Mutating a minibinder against a beta/gamma crystallin domain

The target is a beta/gamma crystallin 'Greek key' domain-containing protein from Physalacriaceae.

Target sequence: MYFSTKSVAAFILSTLAFAYAAPAGVYFCVDPSFQGSCAYVTAEAGTCISFAAGDSWNKAISSILPDVSTVCTFYSAVNCTGTTFQVTKEYATLVGTGFNEQASSFACS

Starting binder: QQVLSGKKNLPVDPEKSLEFMEQTMEIKKSSGGENAEYAQNILRNLLIQFLESKELMEELKSKGLFERFEKLVSENEELKEIYEKYKSQ

All structures here are predictions, and every effect on binding is judged from a computed interface score, with nothing measured.

1. Val3Leu+Ser17Gly+Glu19Asp+Phe20Tyr scores far below the starting binder, which is retained. Beforehand, Val3 in the binder's strand rests on target Ala52. In the first helix, Ser17 meets target Tyr40, Phe20 nestles against target Tyr27, Tyr40 and Leu65, and Glu19 has no stable partner. The variant cannot be placed reliably on the target. Glycine may loosen the helix, or the tyrosine hydroxyl may suit a hydrophobic patch poorly, but these effects cannot be separated.

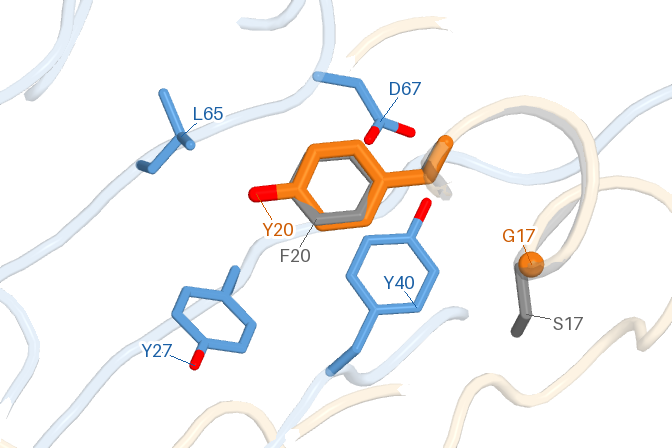
Phe20Tyr and Ser17Gly overlaid on the earlier pose near target Tyr27, Tyr40, Leu65 and Asp67, with old side chains gray, new ones orange and target residues blue. Here and below, any dashes link polar atoms that lie close in one sampled model; the text follows the consensus of the predictions, so the two can differ.

2. Val3Thr+Ser17Phe is predicted to boost binding and becomes the best design so far. Thr3 keeps the contact with target Ala52, while Phe17 offers target Tyr40 an aromatic ring in place of a small hydroxyl. Binder Lys16 also gains a contact with target Pro23, and binder Asn41 hydrogen-bonds to the backbone of target Phe34. Better coverage of Tyr40 is a plausible cause, though neither mutation is tested alone.

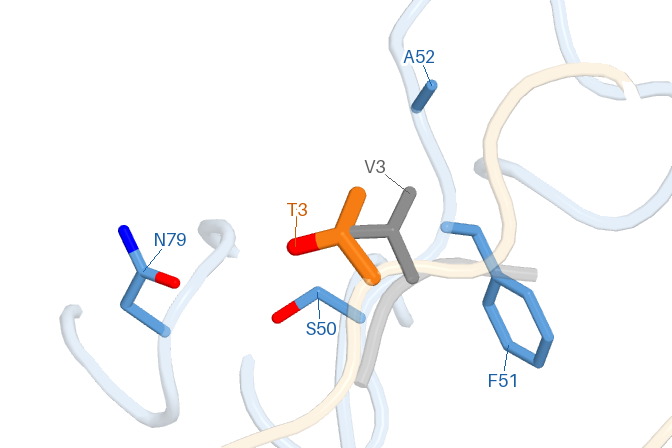
Val3Thr beside target Ser50, Phe51, Ala52 and Asn79.

3. Leu4Ile is superior by the score to the best design so far and is carried forward. In the binder's strand, Leu4 lies against target Ile49 and Phe51, with its backbone bonded to target Ser50. Ile4 preserves all this, reaches target Trp57 and adds backbone pairing with target Ala52. Binder Ser5 gains a hydrogen bond to target Asp55, though binder Gln1 leaves target Cys48. Beta-branched residues favor strands, so isoleucine probably improves both the pairing and the hydrophobic fit.

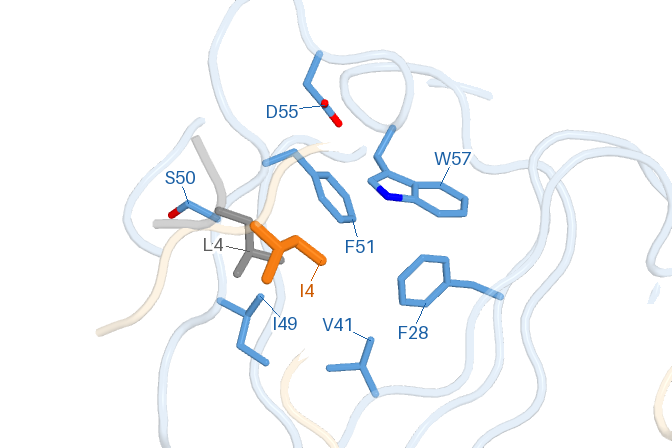
Leu4Ile among target Phe28, Val41, Ile49, Ser50, Phe51, Asp55 and Trp57.

4. Leu10Glu+Val12Thr, in the loop after the strand, is predicted to diminish binding sharply and is dropped. Leu10 only grazes target Ala39 and Val41, and Glu10 finds no lasting partner. Thr12 stays against target Tyr40, as valine did, and adds a hydrogen bond to its backbone. However, backbone bonds from binder Ile4 to target Ala52 and binder Gly6 to target Trp57 disappear. A more polar loop may unsettle the neighboring strand.

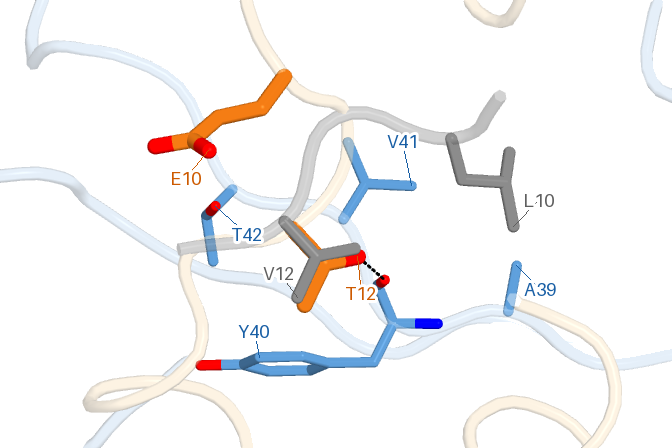
Val12Thr and Leu10Glu near target Ala39, Tyr40, Val41 and Thr42.

5. Ser5Lys scores about level with the best design so far and is not adopted. Just past the strand, serine's hydrogen bond to target Asp55 gives way to lysine lying along target Ala52 and Asp55, without a salt bridge. Binder Gln1 also picks up target Asn79. The exchange appears to be an even one.

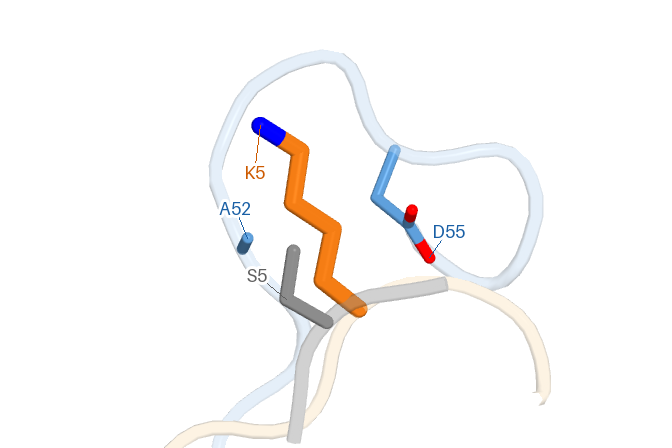
Ser5Lys next to target Ala52 and Asp55.

6. Pro11Val+Val12Thr+Phe17Tyr+Ile27Gly is far inferior by the score and is discarded. In the loop, Pro11 sits on target Val41 and pairs with the backbone of target Thr42, while Val12 covers target Tyr40. Their replacements merely brush Thr42. Tyr17 still meets Tyr40, and helix position 27 stays clear of the target. The strand also loses its hold on target Ala52, suggesting that a less rigid loop or helix disturbs distant contacts.

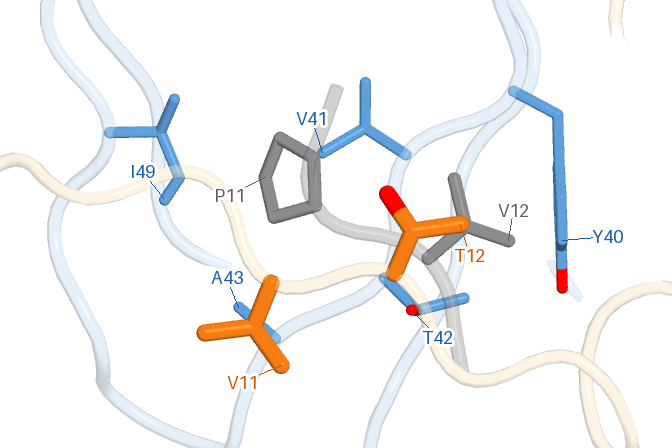
Pro11Val and Val12Thr near target Tyr40, Val41, Thr42, Ala43 and Ile49.

7. Lys7Ser scores below the best design so far, so lysine stays. Its long side chain extends from the loop across target Trp57, which serine scarcely reaches. Hydrogen bonds from binder Ser5 to target Asp55 and binder Gly6 to Trp57 also vanish. Lysine's hydrocarbon stem likely helps hold this loop against the indole ring.

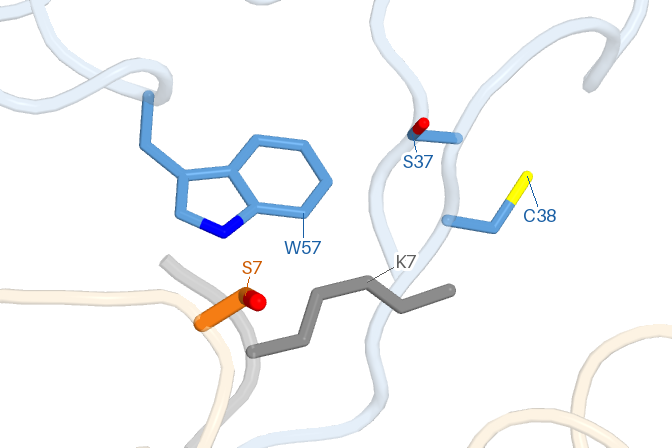
Lys7Ser beside target Ser37, Cys38 and Trp57.

8. With Gln2Phe+Pro11His+Asn41Phe+Asn45Val, predicted binding falls steeply, and the variant is set aside. Gln2 in the strand pairs with the backbone of target Cys48 and Ser50, and Pro11 with that of target Thr42. In the second helix, Asn41 hydrogen-bonds to the backbone of target Phe34, and Asn45 to target Tyr27. No dependable pose emerges for the variant. Phenylalanine and valine cannot reproduce the asparagines' side-chain bonds, which may be part of the cost.

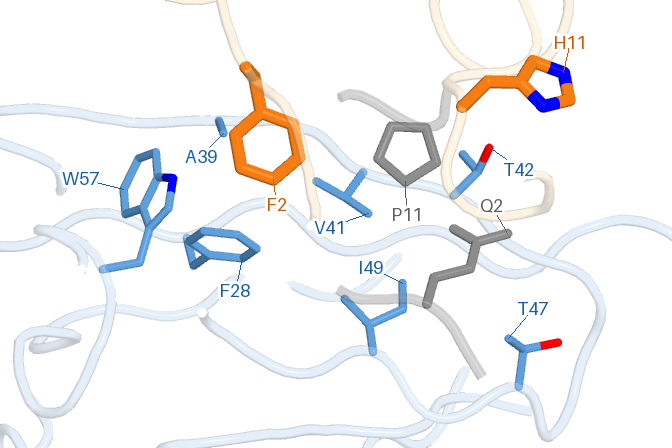
Gln2Phe and Pro11His overlaid on the earlier pose near target Phe28, Ala39, Val41, Thr42, Thr47, Ile49 and Trp57.

9. Gln23Asn+Tyr38Phe leaves the score essentially unchanged and is not kept. In the first helix, Asn23 gives up glutamine's faint contact with target Val68. In the second, Phe38 lacks the hydroxyl that bonded to target Ser33 and now only skims that residue. That hydrogen bond seems dispensable, although a regained contact between binder Gln1 and target Cys48 could mask a cost.

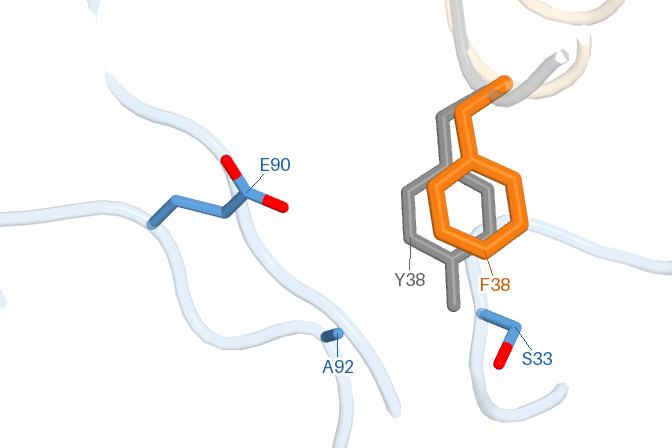
Tyr38Phe near target Ser33, Glu90 and Ala92.

10. Gly6Glu+Phe17Val scores well below the best design so far and is rejected. Gly6 uses its backbone to bond with target Asp55 and Trp57. Glu6 keeps the Asp55 bond, leans on Trp57 and adds bonds to target Ser37 and Ser56, while binder Ser5 loses Asp55. Val17 still touches target Tyr40. The contacts alone do not explain the drop. Glutamate may strain the loop or repel Asp55, and valine is smaller than phenylalanine and less suited to a helix.

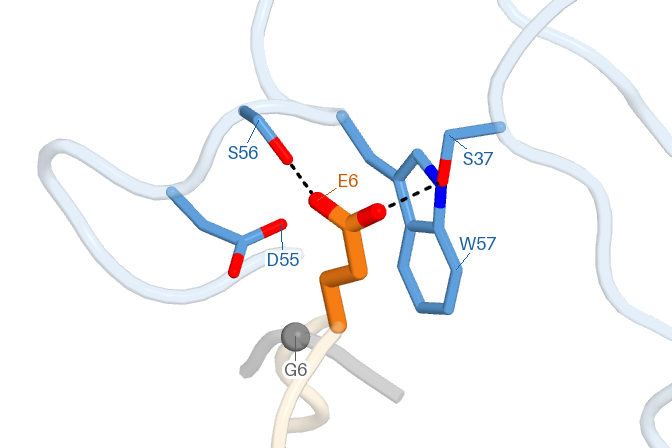
Gly6Glu among target Ser37, Asp55, Ser56 and Trp57.

11. Lys7Tyr+Leu10Glu+Phe20Val+Tyr38Phe is predicted to diminish binding greatly and goes no further. The original residues contact target Trp57 (Lys7), Ala39 and Val41 (Leu10, weakly), Tyr27, Tyr40 and Leu65 (Phe20), and Ser33 (Tyr38). The variant's placement is too uncertain to assign new contacts. Tyr38Phe was tolerated in variant 9, so suspicion falls on the others, including a valine that may underfill the aromatic patch.

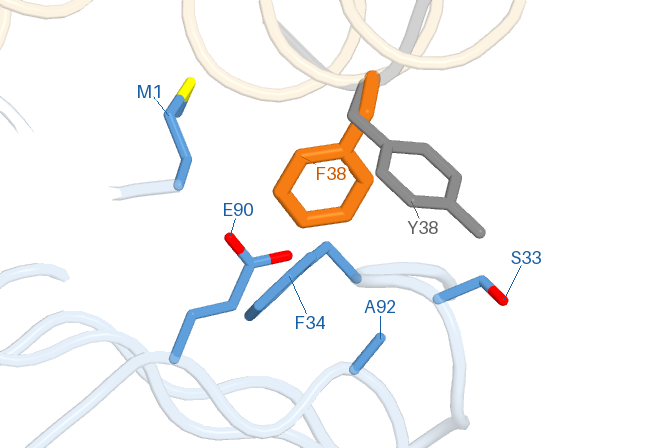
Tyr38Phe overlaid on the earlier pose near target Met1, Ser33, Phe34, Glu90 and Ala92.

12. Lys16Gly+Phe17Leu+Gln23Arg+Leu46Val is inferior by the score, and the best design so far stands. In the first helix, Gly16 forfeits lysine's salt bridge to target Asp67 and its contacts with target Pro23 and Thr42. Arg23 takes over the bridge, and Leu17 remains on target Tyr40. In the second helix, Leu46 spans target Tyr27 and Tyr40, whereas Val46 hardly reaches Tyr27. Relocating the salt bridge apparently does not make up for the lost packing.

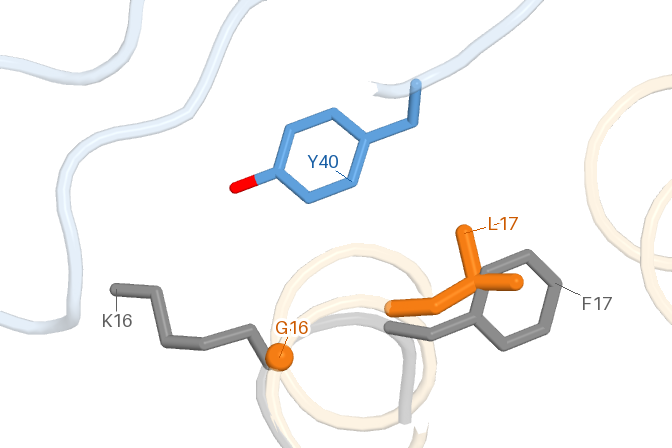
Lys16Gly and Phe17Leu near target Tyr40, with the old binder overlaid on the new pose.

13. Ser5Lys+Gln23Arg+Thr24Ile+Tyr38Met scores above the best design so far and replaces it. Lys5 again lies along target Ala52 and Asp55. Arg23 turns a marginal contact with target Val68 into a firm one and hydrogen-bonds to the backbone of target Pro66. Beside it, Ile24 lightly touches target Leu65, where threonine had no steady contact. Flexible Met38 trades the hydrogen bond to target Ser33 for packing against Ser33 and Phe34. Ser5Lys was neutral alone, so the helix mutations probably contribute, in unknown shares.

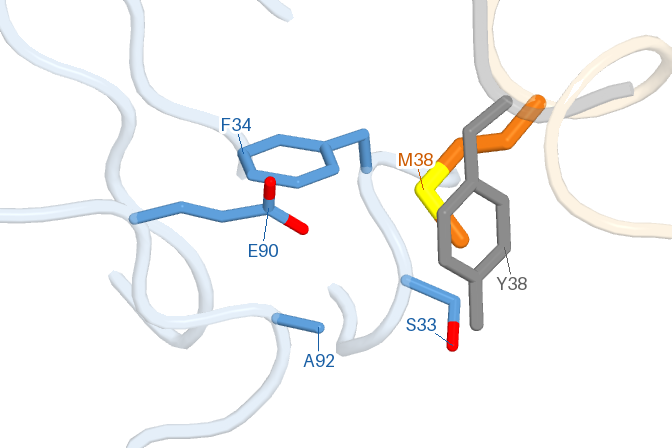
Tyr38Met beside target Ser33, Phe34, Glu90 and Ala92.

14. Leu72Val makes no appreciable difference to the score, and leucine is retained. Position 72 lies in the binder's fourth helix, where neither side chain engages the target, so the lack of change is unsurprising.

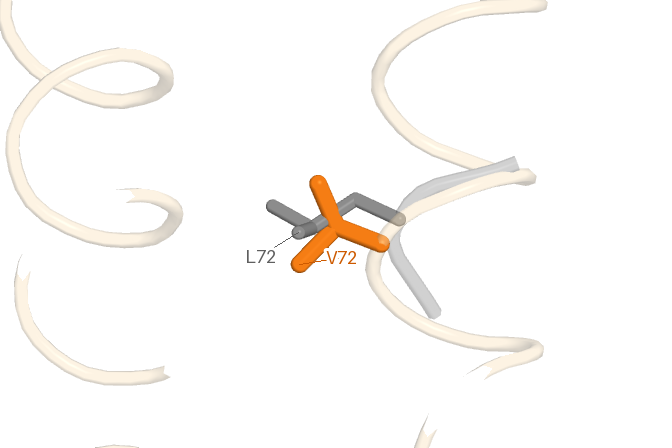
Leu72Val, with no target residue close enough to be drawn.

15. Gln1Leu+Ile42Thr falls far below the best design so far in score and is abandoned. At the binder's tip, Gln1 touches target Asn79, and in the second helix, Ile42 fits against target Tyr27 and Phe34. The variant yields no trustworthy complex. A smaller, polar threonine plausibly suits those rings poorly, though Gln1Leu may also matter.

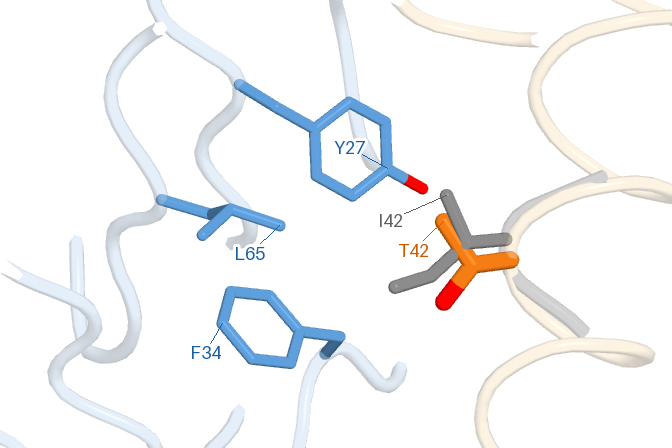
Ile42Thr overlaid on the earlier pose near target Tyr27, Phe34 and Leu65.

16. By the score, Pro11His+Ile42Tyr is markedly inferior, so neither mutation is kept. His11 preserves backbone pairing with target Thr42 but loses proline's contact with target Val41. Tyr42 retains target Tyr27 and Phe34, reaches target Leu65 and hydrogen-bonds to target Glu90. Meanwhile, binder Ile4 and Gly6 lose target Trp57, and binder Lys5 leaves target Asp55. A loosened loop or an oversized ring may shift the binder, outweighing the local gains.

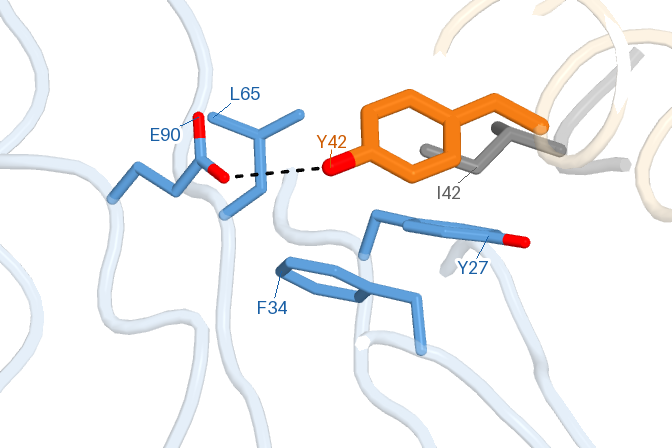
Ile42Tyr among target Tyr27, Phe34, Leu65 and Glu90.

17. Lys7His+Val12Glu is predicted to diminish binding substantially and is not taken up. Lys7 covers target Trp57 and bonds to the backbone of target Cys38, while Val12 rests on target Tyr40. Neither replacement holds a stable contact, and binder Ile4 loses Trp57 and its pairing with target Ala52. Histidine may lack the reach, echoing variant 7, and charged glutamate is probably a poor partner for the tyrosine ring.

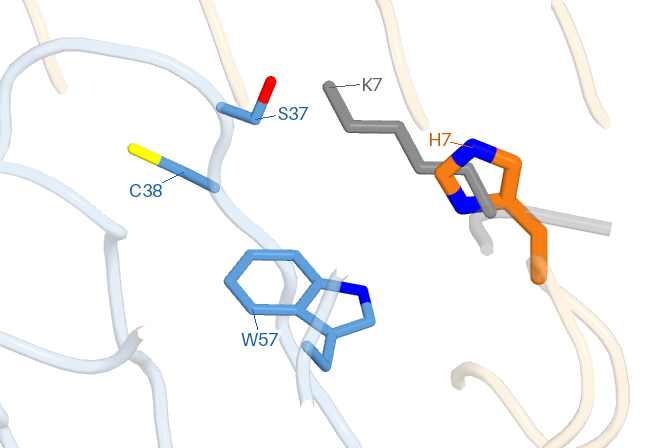
Lys7His near target Ser37, Cys38 and Trp57.

The best design overall is variant 13, which carries Val3Thr+Leu4Ile+Ser5Lys+Ser17Phe+Gln23Arg+Thr24Ile+Tyr38Met. It scores far above the starting binder, and its interface is predicted with confidence.

Final binder: QQTIKGKKNLPVDPEKFLEFMERIMEIKKSSGGENAEMAQNILRNLLIQFLESKELMEELKSKGLFERFEKLVSENEELKEIYEKYKSQ

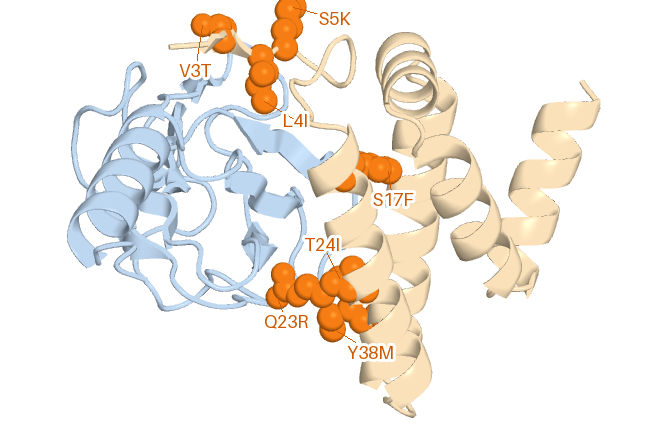
The whole final complex, with the target pale blue, the binder pale orange and side chains that differ from the start shown as orange spheres.

Against this target, the predictions favor a binder strand that pairs with target Cys48, Ser50 and Ala52, with beta-branched Ile4 against target Ile49, Phe51 and Trp57. In the following loop they favor compact Gly6 and long Lys7 at target Trp57, rigid Pro11 at target Val41 and Thr42, and nonpolar Val12 at target Tyr40. Only positions 4 and 7 among these are supported by single mutations.

On the helices, the favored design covers target Tyr27, Phe34, Tyr40 and Leu65 with hydrophobic Phe17, Phe20, Met38, Ile42 and Leu46. Polar binder residues complete the interface: Lys16 bridges to target Asp67, Arg23 reaches the backbone of target Pro66, and Asn41, Asn45 and Gln49 supply hydrogen bonds. The predictions argue against shortening Lys7 and, less directly, against acidic residues at loop positions 6, 10 and 12, replacing Pro11 or shrinking the hydrophobic anchors. They also caution against gaining a local hydrogen bond at the expense of the strand and loop contacts around target Ala52, Asp55 and Trp57.